# Varying an antibody Fv against a HigA antidote protein

The target was a HigA-family addiction module antidote protein from Labilibaculum.

Target sequence: MRQSITKAMKTIDNLTPYIATHLGEVLSDELEANGITQTEFSKTTGINKNLLTEIIEGKQNINGELSIMLEQALGIHAEYWLELQKNYESDRTKIEVTNKAC

Starting antibody Fv: VH: QVQLVQSGAEVKKPGASVKVSCKASGYTFTDDGLNWVRQAPGQGLEWMGWISPGLGLTNYAQKVQGRVTMTADTSTSTAYMDLRSLRSDDTAVYYCARALDDDGVFLMDVWGQGTTVTVSS VL: DIVMTQTPLSLSVTPGQPASISCKSSQSLESPDGPTFLYWYLQKPGQPPQLLIYKVSNRFSGVPDRFSGSGSGTDFTLKISRVEAEDVGIYYCMQDLNAPDTFGQGTKVEIK

The site lay on helices carrying target Thr39, Glu40, Lys43, Thr44, Lys49 and Asn50, along with loop residues such as Ile36, Thr37 and Asn48. The heavy chain covered the stretch from Ile36 to Thr44, while the light chain met Asn48 to Asn50 and also reached Lys43. Numbering is sequential along each chain rather than by an antibody scheme.

All structures and changes in binding here were predicted, not measured. Each round modified the best design so far, called the template.

## Round 1: heavy-chain T58K; light-chain F37D, L97E

Heavy-chain Thr58 grazed target Thr44. Light-chain Phe37 rested on target Lys49, and Leu97 lay against target Asn48 while making a backbone hydrogen bond to Lys49. Predicted affinity was sharply down, and the template stayed.

No reliable pose emerged, so contacts could not explain the loss.

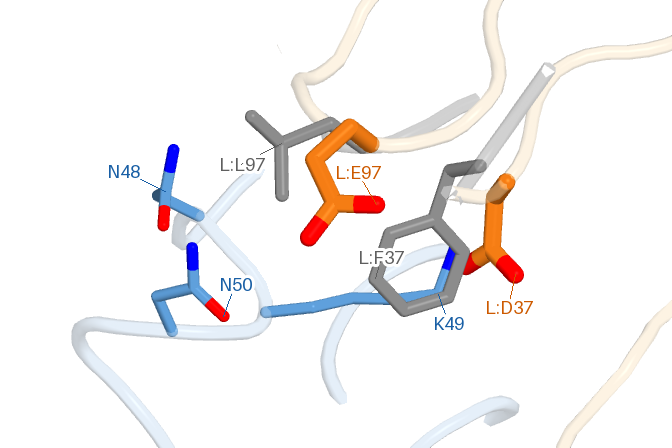
Light-chain L97E and F37D overlaid on the template's pose near target Asn48, Lys49 and Asn50, with old side chains gray, new ones orange and target residues blue. In every panel, a dashed line is a polar contact in that particular model; only those that persist from model to model count as bonds in the text.

## Round 2: heavy-chain S52H; light-chain E30L, F37D

Heavy-chain Ser52 skimmed target Glu40, the light-chain Glu30 backbone hydrogen-bonded to target Asn50, and light-chain Phe37 met target Lys49. For this variant, predicted affinity held about steady, leaving the template unchanged.

The new histidine hydrogen-bonded to Glu40 and the aspartate formed a salt bridge with Lys49, perhaps offset by contacts lost elsewhere. F37D was thus tolerable, at least in this combination.

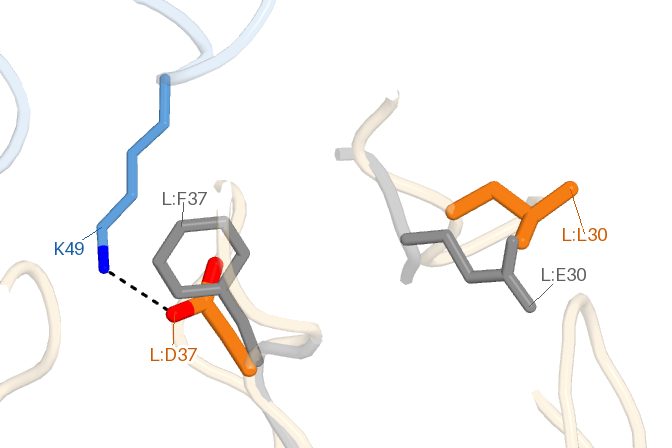
Light-chain F37D and E30L with target Lys49.

## Round 3: light-chain N98Q

Light-chain Asn98 touched and hydrogen-bonded to target Asn48. The computed call was better binding, and N98Q entered the template.

Glutamine kept both interactions. Its extra methylene may have let the amide sit more comfortably, though the contacts showed no clear cause.

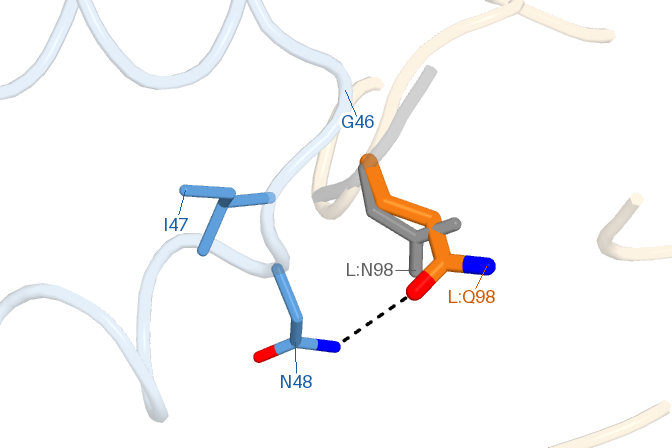
Light-chain N98Q with target Gly46, Ile47 and Asn48.

## Round 4: heavy-chain T58I, D101E, F106L

In the template's heavy chain, Thr58 grazed target Thr44, Asp101 scarcely reached target Thr37 and Thr39, and Phe106 covered target Thr39, Glu40 and Lys43. Predicted affinity went up, and all three substitutions were carried forward.

The glutamate hydrogen-bonded to Thr37 and Thr39, the leucine retained Thr39 and Lys43, and the isoleucine remained peripheral. Glutamate's longer reach plausibly outweighed repulsion from nearby Glu40, but it was not tested alone.

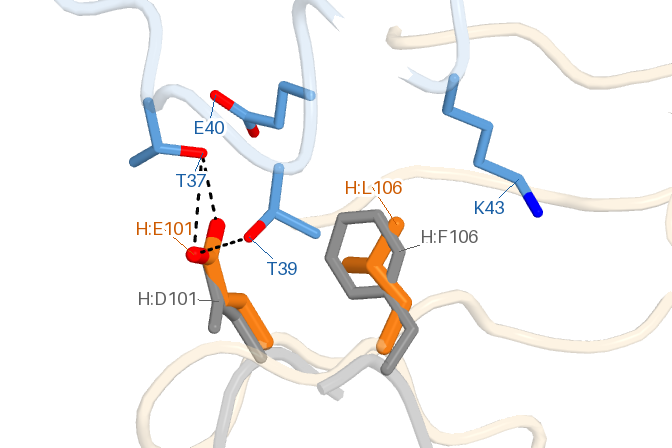
Heavy-chain F106L and D101E with target Thr37, Thr39, Glu40 and Lys43.

## Round 5: heavy-chain L55R, L57Y, L106I; light-chain D96K

Heavy-chain Leu55 and Leu57 together covered target Gly35, Ile36 and Thr44, and Leu106 met target Thr39 and Lys43. Light-chain Asp96 formed a salt bridge with target Lys49. Modelled affinity declined steeply, and the variant was dropped.

There was no dependable structure to inspect. Placing a positive charge opposite Lys49 was a likely, but unproven, culprit.

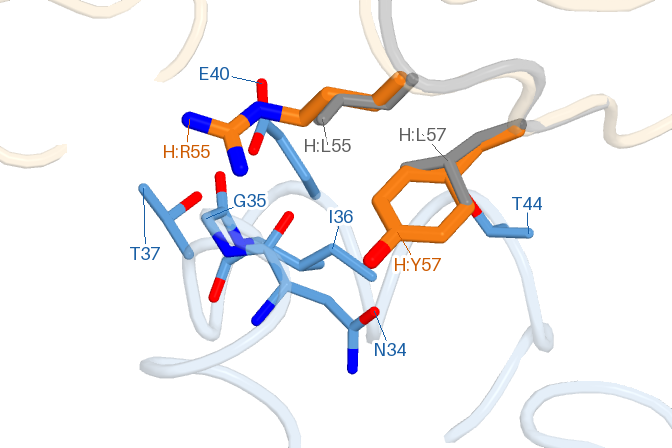
Heavy-chain L55R and L57Y overlaid on the template's pose near target Asn34 to Thr37, Glu40 and Thr44.

## Round 6: heavy-chain L55Y, E101Y; light-chain E30Y, Q98L

Heavy-chain Leu55 touched target Gly35 and Ile36, and Glu101 hydrogen-bonded to target Thr37 and Thr39. Light-chain Glu30 and Gln98 bonded to target Asn50 and Asn48, respectively. The prediction was far worse binding, so the template stood.

The backbone bond to Asn50 survived, and heavy-chain Tyr55 gained a bond to Gly35. However, heavy-chain Tyr101 and light-chain Leu98 offered only packing where there had been hydrogen bonds, probably a poor trade on this polar surface.

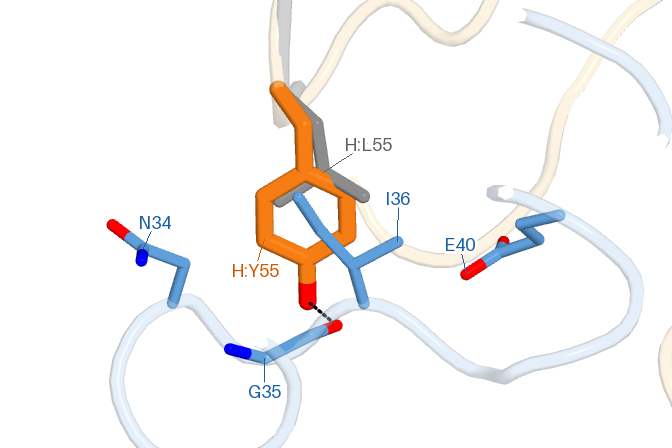
Heavy-chain L55Y with target Asn34, Gly35, Ile36 and Glu40.

## Round 7: heavy-chain N59E; light-chain Q27H, S31H, L97H

Heavy-chain Asn59 hydrogen-bonded to the target Lys43 backbone. Light-chain Gln27 and Ser31 brushed target Asn48 and Asn50, respectively, while Leu97 held target Asn48 and Lys49. Predicted affinity was far down, and nothing was kept.

The antibody docked differently, its new glutamate pairing with target Lys7 and its histidines bonding to target Met9, Asp13 and Leu15. The move suggested that the original fit had been disrupted.

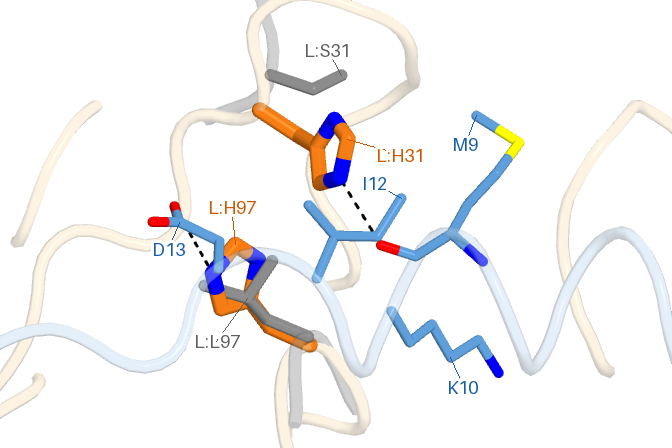
Light-chain L97H and S31H near target Met9, Lys10, Ile12 and Asp13, with the template overlaid on the variant's pose.

## Round 8: light-chain L97W

Light-chain Leu97 leaned on target Asn48 and bonded backbone to backbone with target Lys49. For the L97W variant, predicted affinity declined heavily, so leucine stayed.

Tryptophan preserved those contacts and added packing against Lys49, but heavy-chain Glu101 lost its bonds to target Thr37 and Thr39. The bulky ring may have shifted the antibody enough to loosen the other side of the interface.

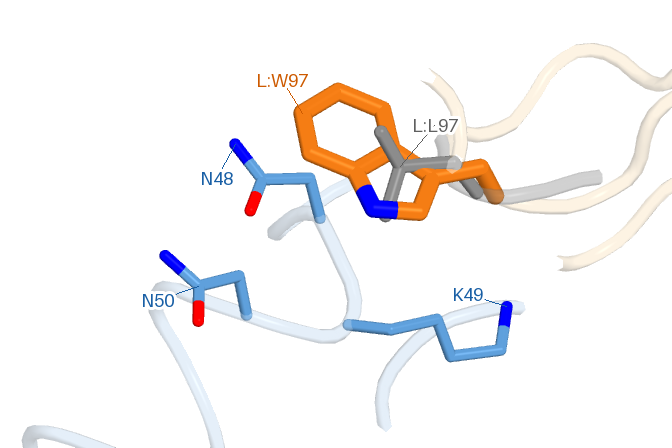
Light-chain L97W with target Asn48, Lys49 and Asn50.

## Round 9: light-chain S31Y

Light-chain Ser31 made only glancing contact with target Asn50. The computed call was worse binding, and the template remained.

Tyrosine lay against target Asn50 and Glu54. Covering these polar groups without hydrogen-bonding to them may have cost more than the packing returned.

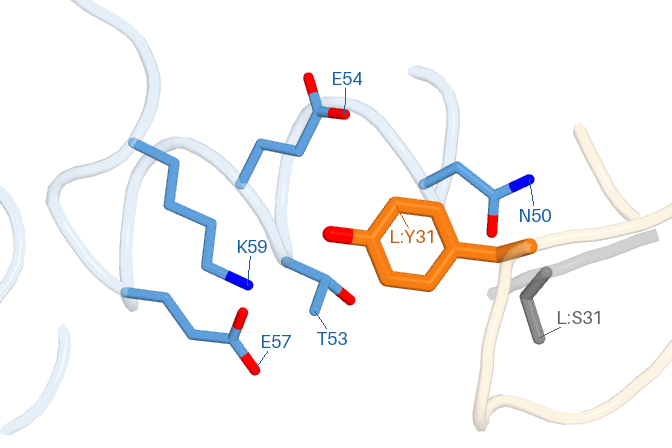
Light-chain S31Y with target Asn50, Thr53, Glu54, Glu57 and Lys59.

## Round 10: heavy-chain E101A, L106I; light-chain P32S, A99V

Heavy-chain Glu101 bonded to target Thr37 and Thr39, and Leu106 touched target Thr39 and Lys43. Light-chain Pro32 skimmed target Asn50, as Ala99 did target Lys43 and Gly46. Predicted affinity went down, and the set was discarded.

The isoleucine and valine both packed against Lys43, and the serine bonded to target Asn50 and Glu54. Alanine could not hydrogen-bond to the threonines, which may have outweighed those contacts.

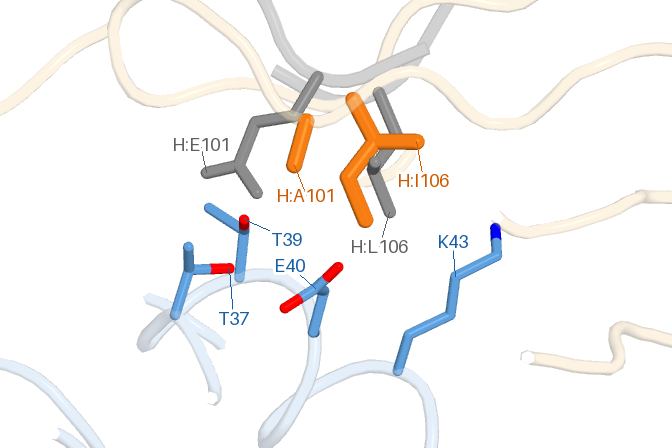
Heavy-chain E101A and L106I with target Thr37, Thr39, Glu40 and Lys43.

## Round 11: heavy-chain I58T, E101Q; light-chain S31G

Heavy-chain Ile58 grazed target Thr44, Glu101 bridged target Thr37 and Thr39, and light-chain Ser31 brushed target Asn50. Modelled affinity declined for this variant, which was set aside.

Glutamine hydrogen-bonded to target Thr37 and Glu40 but not Thr39. Relieving the charge repulsion apparently did not compensate, although glycine's flexibility could also have mattered.

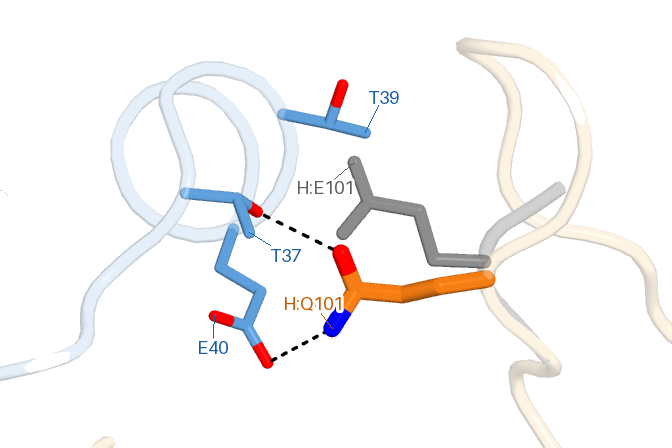
Heavy-chain E101Q with target Thr37, Thr39 and Glu40.

## Round 12: heavy-chain V105T; light-chain D96E, A99S

Light-chain Asp96 paired with target Lys49. Heavy-chain Val105 hardly touched target Thr39, and light-chain Ala99 skimmed target Lys43 and Gly46. The prediction was worse binding, so the template stayed.

The new glutamate kept a backbone bond to Lys49 but lost the salt bridge, suggesting that length mattered as well as charge. Heavy-chain Glu101 also lost its bond to Thr39.

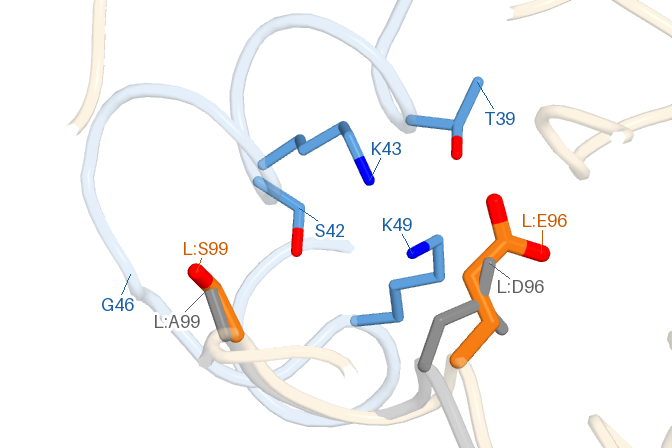
Light-chain D96E and A99S with target Thr39, Ser42, Lys43, Gly46 and Lys49.

## Round 13: heavy-chain W50Y, V105I; light-chain F37V, A99G

Heavy-chain Trp50 covered target Glu40 and Lys43, and light-chain Phe37 met target Lys49. Heavy-chain Val105 and light-chain Ala99 made only marginal contact. Predicted affinity was down, and none of the substitutions was retained.

The tyrosine hydrogen-bonded to Glu40 and the glycine to target Gly46, while light-chain Asp96 lost its backbone bond to Lys49. Smaller side chains may have supported the two lysines less well.

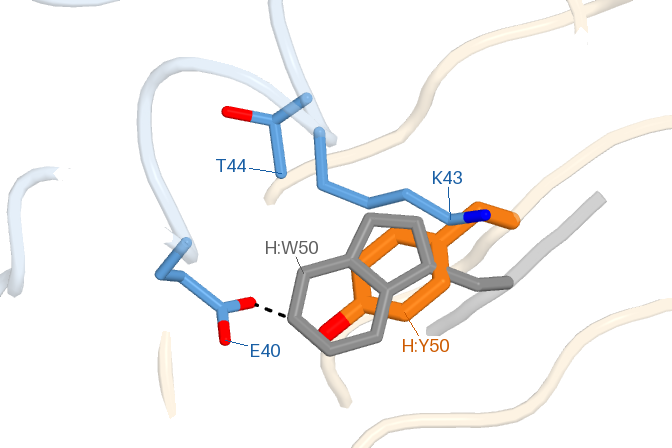
Heavy-chain W50Y with target Glu40, Lys43 and Thr44.

## Round 14: heavy-chain S52N, I58T; light-chain T36S

Heavy-chain Ser52 and light-chain Thr36 had no consistent partner, and heavy-chain Ile58 grazed target Thr44. Computed affinity held roughly steady, and the template was kept.

The asparagine hydrogen-bonded to target Glu40 without net benefit, echoing round 2. The tolerated return to threonine suggested that T58I had contributed little in round 4.

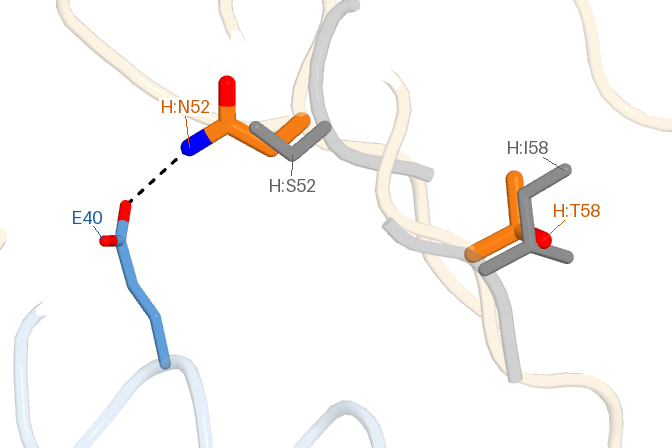
Heavy-chain S52N and I58T with target Glu40.

## Round 15: heavy-chain L57F, E101R, V105T

Heavy-chain Leu57 rested on target Ile36 and Thr44, Glu101 bonded to target Thr37 and Thr39, and Val105 brushed the latter. The predicted call was no real difference, leaving the template in place.

Phenylalanine kept leucine's partners. Arginine exchanged the threonine bonds for a salt bridge with target Glu40 and a bond to the target Gly35 backbone, possibly an even trade.

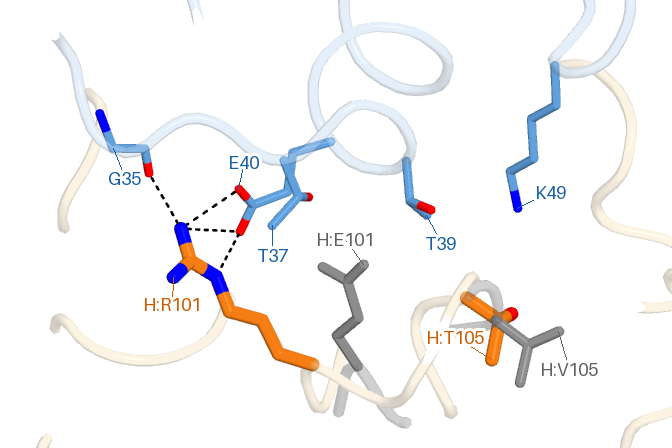
Heavy-chain E101R and V105T with target Gly35, Thr37, Thr39, Glu40 and Lys49.

## Round 16: heavy-chain L55K, V105L; light-chain S31N, P32L

Heavy-chain Leu55 lay on target Gly35 and Ile36, and Val105 grazed target Thr39. Light-chain Ser31 and Pro32 skimmed target Asn50. Predicted affinity went up, and this variant became the template.

The lysine formed a salt bridge with target Glu40 and bonded to the Gly35 backbone, while the asparagine hydrogen-bonded to Asn50. Neither new leucine made much contact, so the polar pair offered the likelier explanation, though neither was isolated.

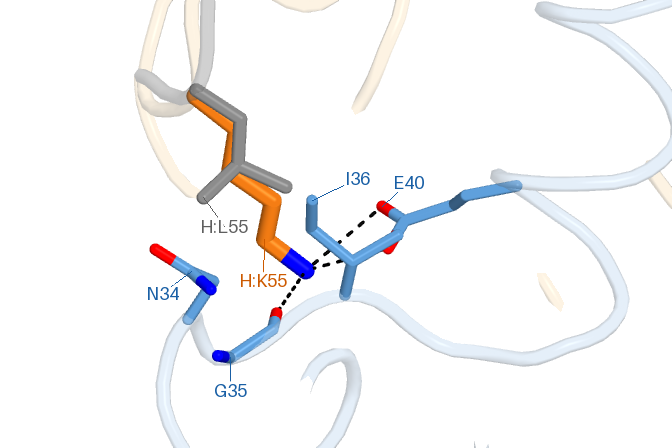
Heavy-chain L55K with target Asn34, Gly35, Ile36 and Glu40.

## Round 17: heavy-chain L57F, D102Y; light-chain N31I, Q98T

Heavy-chain Leu57 touched target Ile36, Glu40 and Thr44, while heavy-chain Asp102 had no regular partner. Light-chain Asn31 and Gln98 hydrogen-bonded to target Asn50 and Asn48, respectively. Modelled affinity declined sharply, and the template stood.

The isoleucine packed against target Lys49, Asn50 and Thr53, and the threonine bonded to the target Gly46 backbone. Losing the hydrogen bonds to both target asparagines was a plausible cause, since L57F had been tolerated in round 15.

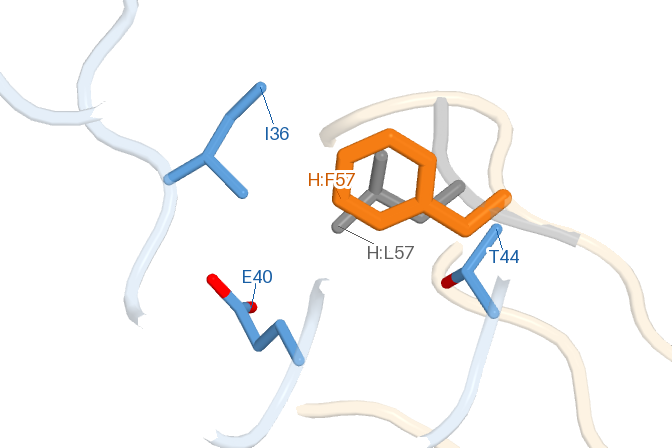
Heavy-chain L57F with target Ile36, Glu40 and Thr44.

## The final design

The round 16 variant ranked best, with predicted binding far better than the start. It carried heavy-chain L55K, T58I, D101E, V105L and F106L, plus light-chain S31N, P32L and N98Q.

Final sequence: VH: QVQLVQSGAEVKKPGASVKVSCKASGYTFTDDGLNWVRQAPGQGLEWMGWISPGKGLINYAQKVQGRVTMTADTSTSTAYMDLRSLRSDDTAVYYCARALEDDGLLLMDVWGQGTTVTVSS VL: DIVMTQTPLSLSVTPGQPASISCKSSQSLENLDGPTFLYWYLQKPGQPPQLLIYKVSNRFSGVPDRFSGSGSGTDFTLKISRVEAEDVGIYYCMQDLQAPDTFGQGTKVEIK

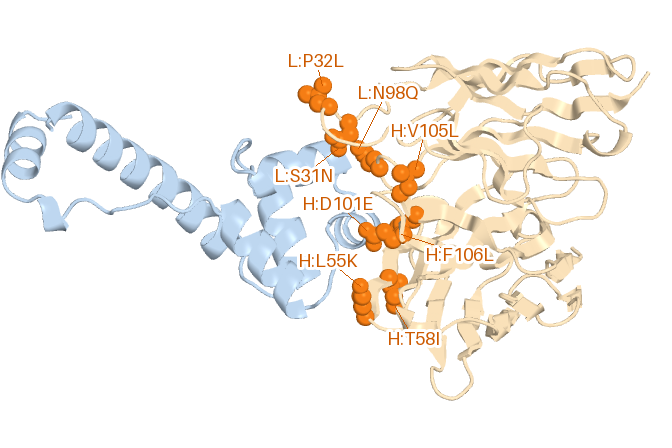
The final complex, with the target pale blue, the antibody pale orange and side chains that differ from the start as orange spheres.

## What this target wants from a binder

The predictions favored holding the target's two central lysines with acids and hydrophobic packing. Target Lys43 paired with light-chain Asp101, bonded to heavy-chain Asn35 and Asn59, and lay against heavy-chain Trp47, Trp50 and Leu106. Target Lys49 was held by light-chain Asp96, Phe37 and the Leu97 backbone.

Around that core, they favored polar side chains of suitable reach: amides at light-chain 31 and 98 for target Asn50 and Asn48, lysine at heavy-chain 55 for target Glu40, and glutamate at heavy-chain 101 for target Thr37 and Thr39. Arginine appeared a workable alternative there, engaging Glu40 instead.

They disfavored large aromatics at light-chain 31 and 97, both tested alone. Combined substitutions also argued, less directly, against reversing or lengthening light-chain Asp96 and against trading hydrogen bonds for packing alone.